Interviewer: How does a small protein grip a surface that mixes exposed hydrophobic rings with charged side chains and open backbone? That is the problem at this site on a bacterial SAM-dependent methyltransferase, and the binder is a 75-residue minibinder.

The target sequence is: MPHRLFYPATQRNRDAIFSILKQFLPQQGNVLEIASGSGEHVIHFAQSCPDLNWQPSDLDPDCLKSIQSWIEHTGLKNIHSPLSLDTTSNANWPQTELDALICINMIHISPWEATIALMKKAAHYLKEDGFLYLYGPYKRNSQHTAPSNVAFEQWLKEKDPRFGVRAMEEVEAEAAKNGLKLAHVYDMPANNFSLVFHPA

The starting binder is: GIKRMNPAEVEESRQRLERMLRRAIEQGDDNKRRIVEQFLEVLKEHGSRFYFTAADVSELNDDPEIGKFPGLQVQ

Modelled complex:
């Protein structure tokens, strides 16, 4: 399987992330993951939730190959082939309503326009009783929640000036413009957060 | 586009991880030590398919080696 990518950070955080997701996921339904990366998160979740249908996606062709190779390696039947999906485009979105939309570590390593688009798409595709899940570092009350995030944000901006650690309140406000209510905030290891939004 | 590391880049990454490991031990930073040990195992097992991502930068950002790995991906 020469295309499987290995992201050690995913291996470190997948259990903590799933411990939150399992509180909100229904017994059966459809879940879209945005920016699936190597595919290691969605594989882990699909193994734990065999009655859910999992739809991975990414913009990067090498990530798409990795996701497909992971699906083949594990033999899982409840994961669809990855979609080439840019949140700012209308192309390739699934043709079904979603019980959950999951986005891990994308918000701070993308332009703000990607967050705006994500909120619009979440509002459009989520069922009334569905949820949007976000995971990553955030500022709170206009402040970094850890000193290491100050340096991390500087590193992000060196890669692209449009990147940055977002303020949780600004993400909440953008969600609210689309009728999505921030219902739960969880502290996660490594100064990260899980944010759960519901349609209002 | 994710670029695979060539053998020289794999060896450079290993040497940086060894320096980070020594620093974590000297500092008594058990969390950093555990993460760097994980990286060394993944690098040994998977070689050029190992990828240091932005999440790793976030967790290890107080180390002078972080951000300099040839296999670092902005993901």
């Amino acid at each position: 399987m020469p295309h499987r990518l290995f992201y050690p950070a995913t291996q470190r955080n997948r259990d903590a992330i799933f411990s939150i997701l399992k509180q909100f996921l229904p017994q059966q339904g459809n879940v879209l993951e945005i920016a699936s990366g190597s595919g290691e998160h969605v594989i882990h979740f699909a193994q734990s939730c065999p009655d859910l249908n999992w739809q991975p996606s990414d913009l990067d062709p090498d990530c798409l190959k990795s996701i497909q190779s992971w699906i083949e390696h594990t033999g899982l039947k409840n994961i669809h082939s990855p979609l080439s999906l840019d949140t700012t485009s209308n192309a390739n979105w699934p043709q079904t309503e979603l019980d959950a939309l999951i986005c891990i570590n994308m918000i701070h390593i993308s332009p703000w326009e990607a967050t705006i688009a994500l909120m619009k798409k979440a509002a459009h595709y989520l069922k009334e009783d569905g949820f949007l899940y976000l995971y990553g570092p955030y500022k709170r009350n206009s402040q970094h929640t850890a000193p290491s995030n100050v340096a991390f944000e500087q590193w992000l901006k060196e890669k692209d000036p449009r990147f940055g650690v977002r303020a949780m309140e600004e993400v909440e406000a953008e969600a609210a413009k689309n009728g999505l209510k921030l219902a739960h905030v969880y502290d996660m290891p490594a100064n990260n957060f899980s944010l759960v939004f519901h349609p209002a | 586009g994710i670029k695979r590391m060539n053998p020289a880049e794999v060896e450079e990454s290993r040497q940086r991880l060894e320096r980070m490991l020594r620093r974590a031990i000297e500092q008594g930073d058990d969390n950093k030590r555990r993460i760097v040990e994980q990286f060394l195992e993944v690098l040994k097992e998977h070689g050029s398919r190992f990828y240091f991502t932005a999440a790793d930068v976030s967790e290890l950002n107080d180390d002078p080696e972080i951000g300099k790995f040839p296999g670092l991906q902005v993901q």

Designer: The structures and binding effects discussed here all come from computation, and none is an experimental observation. At the start, the binder's second helix and the following loop lie against target Leu5 through Pro8. Its third helix meets target Ile109, Phe152 and Trp155, and forms salt bridges with target Arg12.

Interviewer: The first step is Phe39→Met, in the binder's second helix. What happens?

Designer: Predicted binding is much stronger, and this becomes the best design so far. Both side chains rest against target Pro8, while binder Ile2 gains contact with target Leu5. Flexible methionine may fit more easily than a rigid ring, but the contacts alone do not explain so large a gain.

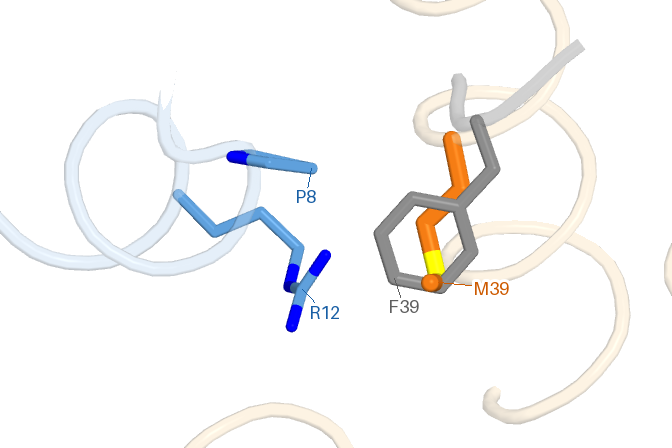
Binder Phe39→Met is shown near target Pro8 and Arg12, with the old side chain gray, the new one orange and target residues blue. Each close-up shows one of several predicted models, with close polar atoms joined by dashes; the description keeps to bonds found in a majority of the models.

Interviewer: What about Gln75→His, at the binder's C-terminus?

Designer: Expected affinity is about the same, so glutamine stays. It only grazes the target, around Tyr7, Asp60 and Ile109 among others, and histidine merely brushes the latter two. Binder Arg49 gains a hydrogen bond to the backbone of target Met1, with no evident benefit.

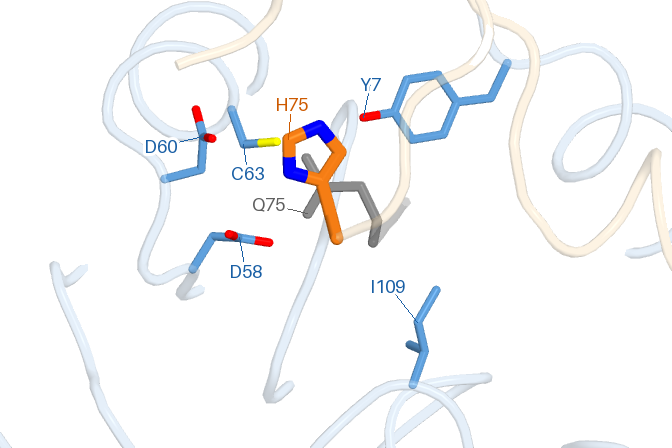
Binder Gln75→His is shown with target Tyr7, Asp58, Asp60, Cys63 and Ile109.

Interviewer: How does Gly1→Ala + Glu59→Ser fare, changing the N-terminus and third helix?

Designer: The pair is predicted to diminish binding and is dropped. Binder Gly1 makes backbone hydrogen bonds to target Asp60 and Asp62, which alanine scarcely reaches. Serine gives up the glutamate's salt bridge to target Arg12 and its contact with target Ala190. Binder Ile2 also loses target Leu5. The lost polar interactions are a plausible cause, but neither substitution can be blamed alone.

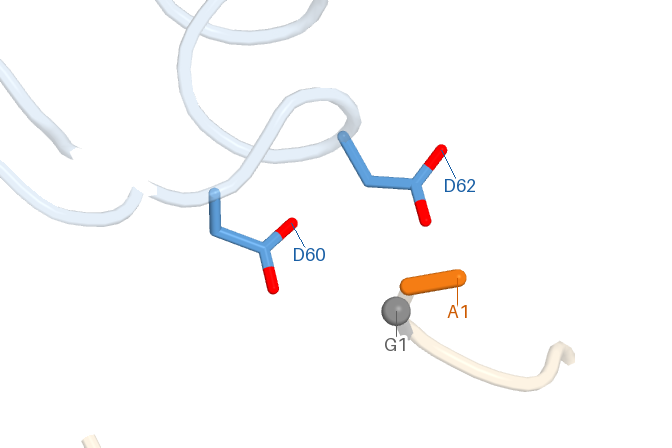
Binder Gly1→Ala is shown with target Asp60 and Asp62.

Interviewer: And Arg49→Phe, in the loop after the second helix?

Designer: Predicted binding hardly moves, and arginine remains. Phenylalanine keeps both the packing and the backbone hydrogen bond with target Phe6. It loses the arginine's contacts with target Pro2, and binder Ile2 slips off target Leu5. A bond between backbones needs no particular side chain, which may explain the tolerance.

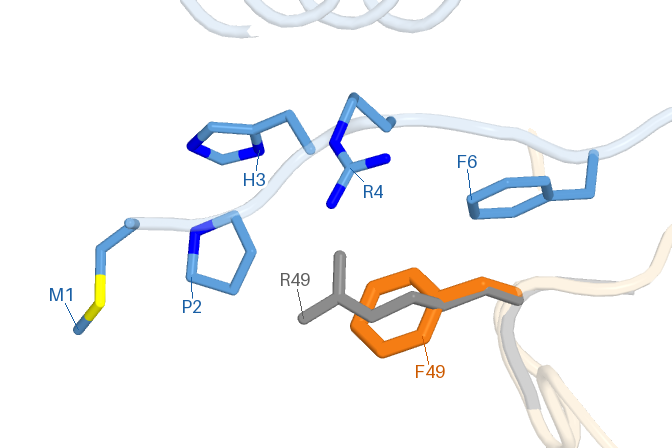
Binder Arg49→Phe is shown with target Met1 through Arg4, and Phe6.

Interviewer: What does Ile2→Tyr do in the N-terminal loop?

Designer: It leaves expected affinity essentially unchanged and is not kept. Isoleucine lies against target Leu5 and Asp62, with a backbone hydrogen bond to the latter. Tyrosine preserves these, reaches target Asp60 and Cys63, and hydrogen-bonds to target Tyr7. The cost of stripping water from polar groups may offset the wider contact.

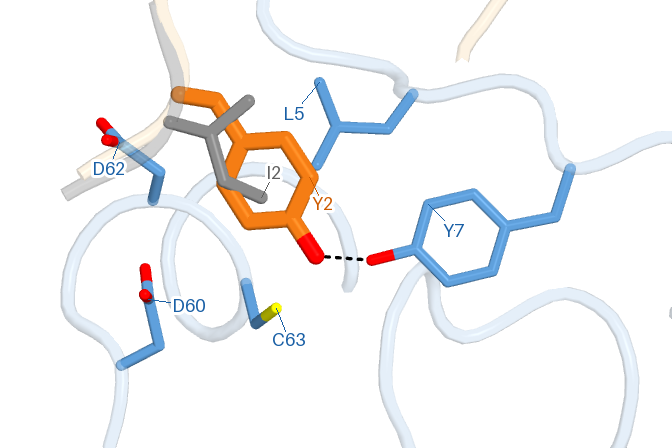
Binder Ile2→Tyr is shown with target Leu5, Tyr7, Asp60, Asp62 and Cys63.

Interviewer: What follows from Phe50→Val, between the second and third helices?

Designer: This substitution is expected to enhance affinity, and it joins Met39 in the best design so far. Valine touches target Pro8, as phenylalanine does. Around it, binder Phe52 now meets that proline, binder Met39 leaves it, and binder Ile2 loses target Leu5. The smaller side chain may let the loop settle more comfortably around the proline ring.

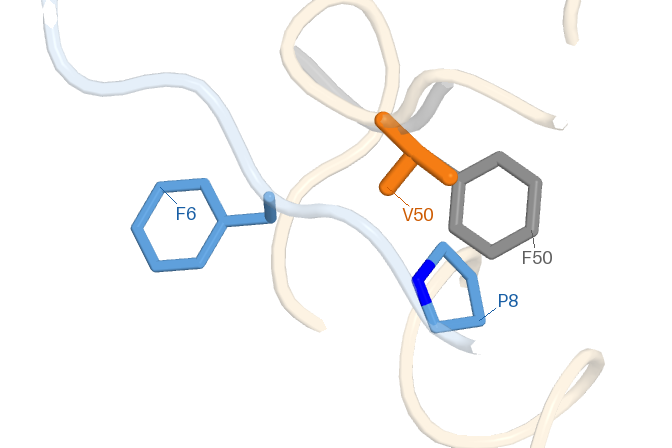
Binder Phe50→Val is shown with target Phe6 and Pro8.

Interviewer: And Tyr51→Val + Asn61→Ile, in the loops flanking the third helix?

Designer: Together they are predicted to boost binding, and both are carried forward. Binder Val51 retains the tyrosine's contacts with target Leu5 and Tyr7 and its backbone hydrogen bond with target Phe6. Binder Ile61 gives up a hydrogen bond to the backbone of target Ser148, but still lies against target Ser148, Ala151 and Phe152 and now reaches Trp155. Binder Ile2 also gains target Leu5 and Cys63. A hydrophobic side chain plausibly suits the aromatic patch better than an amide, though the effects of the substitutions cannot be separated.

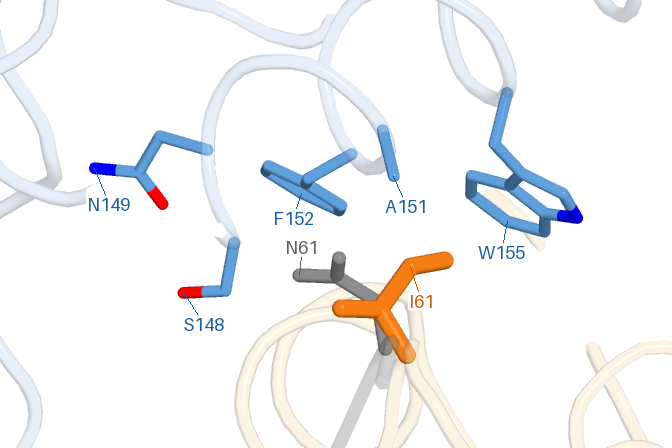
Binder Asn61→Ile is shown with target Ser148, Asn149, Ala151, Phe152 and Trp155.

Interviewer: What about Leu72→Phe, in the C-terminal loop?

Designer: There is no appreciable change in predicted binding, so leucine stays. Either residue leans on target Trp155, which suggests that an aliphatic side chain already supplies the hydrophobic contact available there.

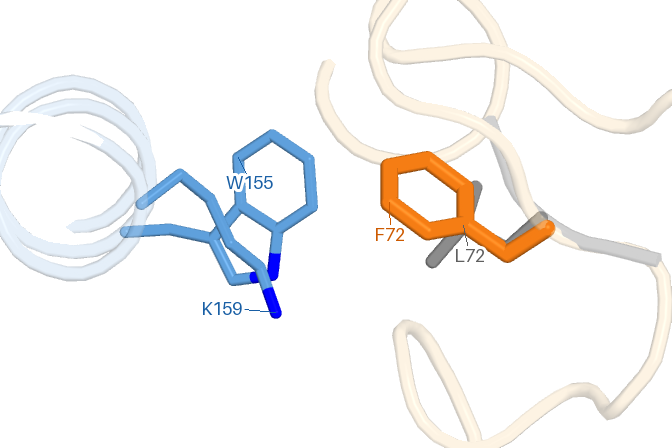
Binder Leu72→Phe is shown with target Trp155 and Lys159.

Interviewer: Back near the N-terminus, how does Ile2→Phe compare?

Designer: Affinity is expected to be similar, and isoleucine is retained. The ring exchanges contact with target Cys63 for Asp60, while keeping target Leu5, Asp62 and the backbone hydrogen bond. As with tyrosine, aromatic bulk seems to offer no advantage here.

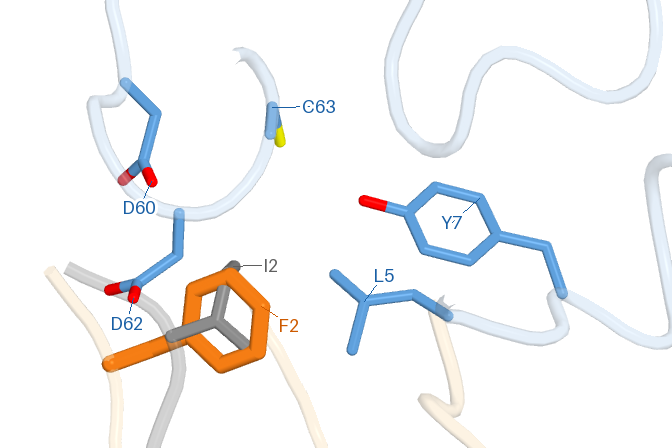
Binder Ile2→Phe is shown with target Leu5, Tyr7, Asp60, Asp62 and Cys63.

Interviewer: The next step is Arg49→Gln + Val57→Phe, in the third helix and the loop before it. What is the result?

Designer: Predicted binding stays level, and neither is adopted. Glutamine removes a positive charge near target Arg4 and hydrogen-bonds to that residue's backbone, keeping target Phe6 but losing Pro2. In the helix, binder Phe57 meets target Phe152 and Trp155, just as valine does. Binder Val74 takes over contact with target Ile109 from binder Ala54, and binder Gln75 gains target Tyr7. These changes may be individually minor, or they may cancel.

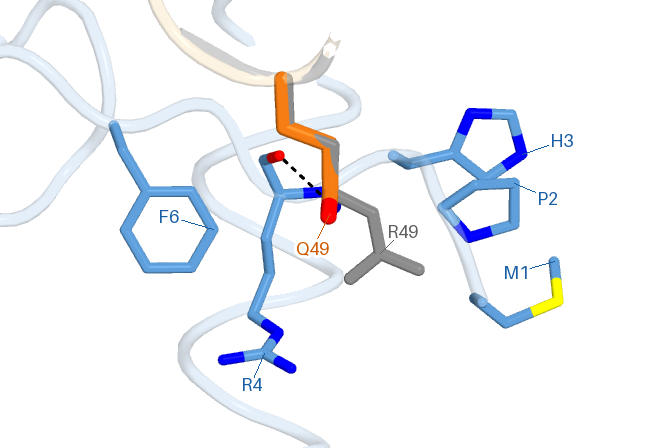
Binder Arg49→Gln is shown with target Met1 through Arg4, and Phe6.

Interviewer: And Ile2→Val + Gln38→Met, in the N-terminal loop and second helix?

Designer: Expected affinity is comparable, so the best design so far stands. Valine loses only target Cys63. Methionine remains against target Arg12, but lacks the glutamine's hydrogen bond to it, along with the packing and hydrogen bond at target Pro8. The contacts do not explain why these losses cost so little.

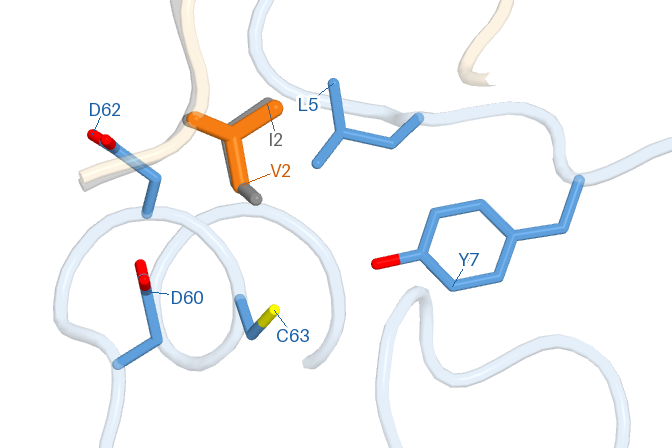
Binder Ile2→Val is shown with target Leu5, Tyr7, Asp60, Asp62 and Cys63.

Interviewer: What happens with the loop substitutions Arg4→Leu + Phe52→Ile?

Designer: They make little difference to predicted binding and are set aside. Binder Arg4 hydrogen-bonds to the backbone of target Pro2 and rests on target Leu5, whereas leucine only skims Leu5. Binder Ile52 scarcely reaches target Pro8, but binder Met39 returns to that proline, perhaps compensating.

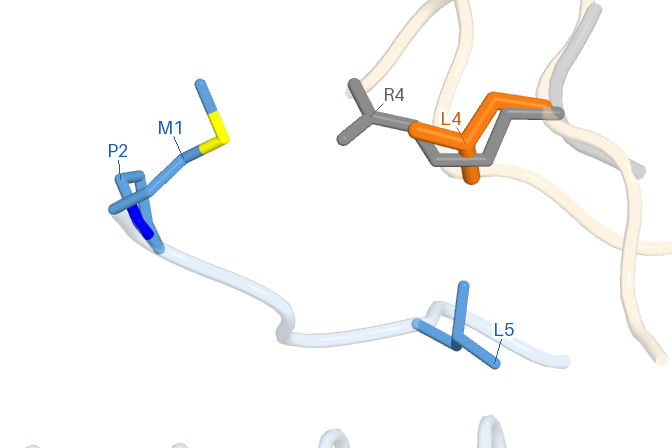
Binder Arg4→Leu is shown with target Met1, Pro2 and Leu5.

Interviewer: What if that binder charge is reversed, with Arg4→Glu alone?

Designer: Binding is predicted to hold steady, and arginine is kept. Glutamate makes no lasting contact with the target, so the arginine's interactions with target Pro2 and Leu5 appear dispensable.

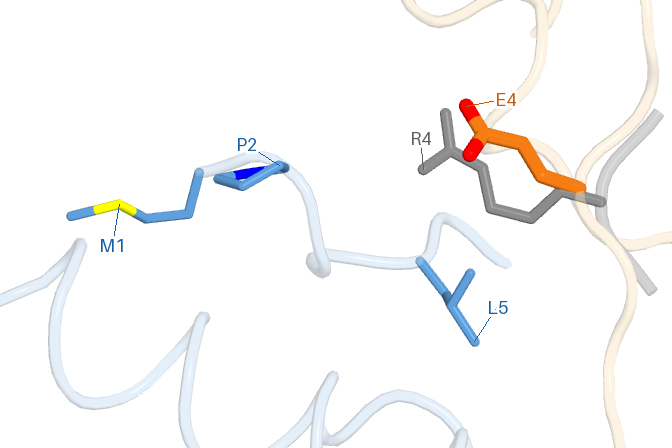
Binder Arg4→Glu is shown with target Met1, Pro2 and Leu5.

Interviewer: How about Phe69→Ile + Val74→Tyr, in the C-terminal loop?

Designer: The pair is neutral for expected affinity and is not carried forward. Binder position 69 has no stable target contact with either residue. Like valine, binder Tyr74 touches target Trp155 and Lys159, and it adds a hydrogen bond to the lysine. However, it loses target Phe163, and binder Ala54 loses target Ile109, so the exchange may be an even one.

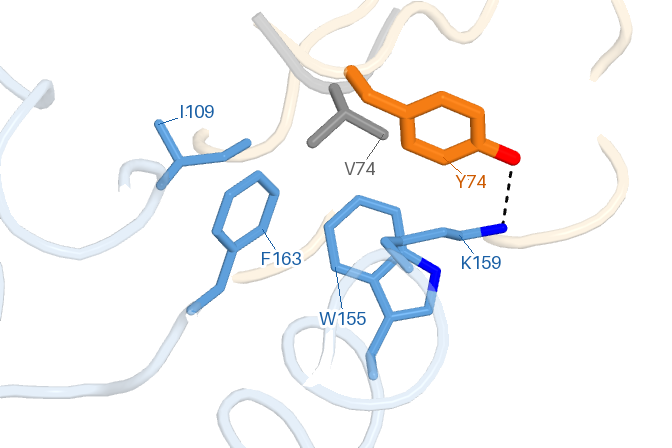
Binder Val74→Tyr is shown with target Ile109, Trp155, Lys159 and Phe163.

Interviewer: What does Ala55→Glu do in the third helix?

Designer: Predicted binding is much the same, so alanine stays. Alanine is only just in contact with target Ala9, Arg12 and Asn105. Glutamate lies against target Ala9 and Tyr135, and hydrogen-bonds to target Asn13, Asn105, Tyr135 and Asn192. Taking a carboxylate out of water is costly, and the new bonds may only repay that cost.

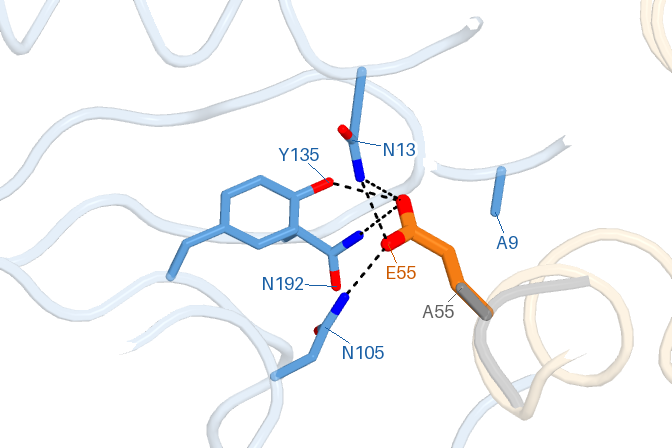
Binder Ala55→Glu is shown with target Ala9, Asn13, Asn105, Tyr135 and Asn192.

Interviewer: And Arg49→Asn, in the loop after the second helix?

Designer: No real shift in affinity is expected, and the substitution is not kept. Asparagine preserves the packing and backbone bond with target Phe6, while shedding both the contact with target Pro2 and the like charge near target Arg4. The binder's own Arg4 gains contacts with target His3. Every variant at binder position 49 keeps hold of target Phe6, which is probably what matters.

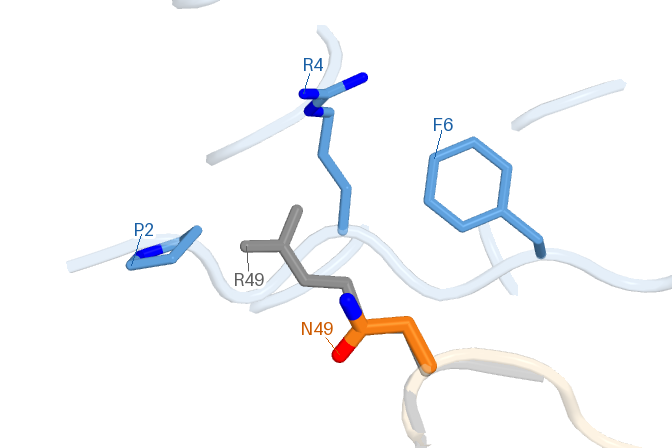
Binder Arg49→Asn is shown with target Pro2, Arg4 and Phe6.

Interviewer: Which design is the best overall?

Designer: It carries Phe39→Met + Phe50→Val + Tyr51→Val + Asn61→Ile, and its predicted binding is far stronger than that of the starting binder, with a confidently modelled interface.

Its sequence is: GIKRMNPAEVEESRQRLERMLRRAIEQGDDNKRRIVEQMLEVLKEHGSRVVFTAADVSELIDDPEIGKFPGLQVQ

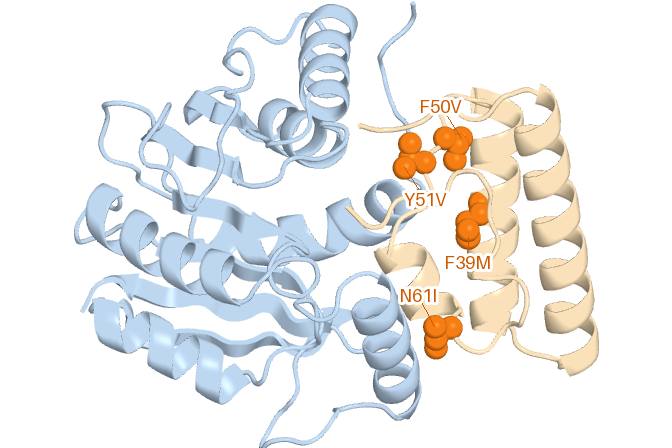
The whole final complex is shown with the target pale blue, the binder pale orange and side chains that differ from the start as orange spheres.

Interviewer: So what does this target want from a binder?

Designer: The predictions favor modestly sized hydrophobic side chains around target Pro8, with methionine at binder position 39 and valine at 50 each preferred to phenylalanine. Binder positions 49 and 51 hydrogen-bond to target Phe6 through their backbones, and 49 accepts varied side chains. Over target Phe152 and Trp155, they favor a nonpolar face of binder Ala54, Val57 and Ile61, bordered by Leu72 and Val74, although the support for Ile61 comes only together with Val51.

The favored design also sets binder Asp56 and Glu59 against target Arg12, and bonds its N-terminal backbone to target Asp60 and Asp62. The predictions argue against trading binder Gly1 and Glu59 together for alanine and serine. They give no reason to add aromatic bulk at binder positions 2 or 72, or to pursue extra hydrogen bonds for their own sake.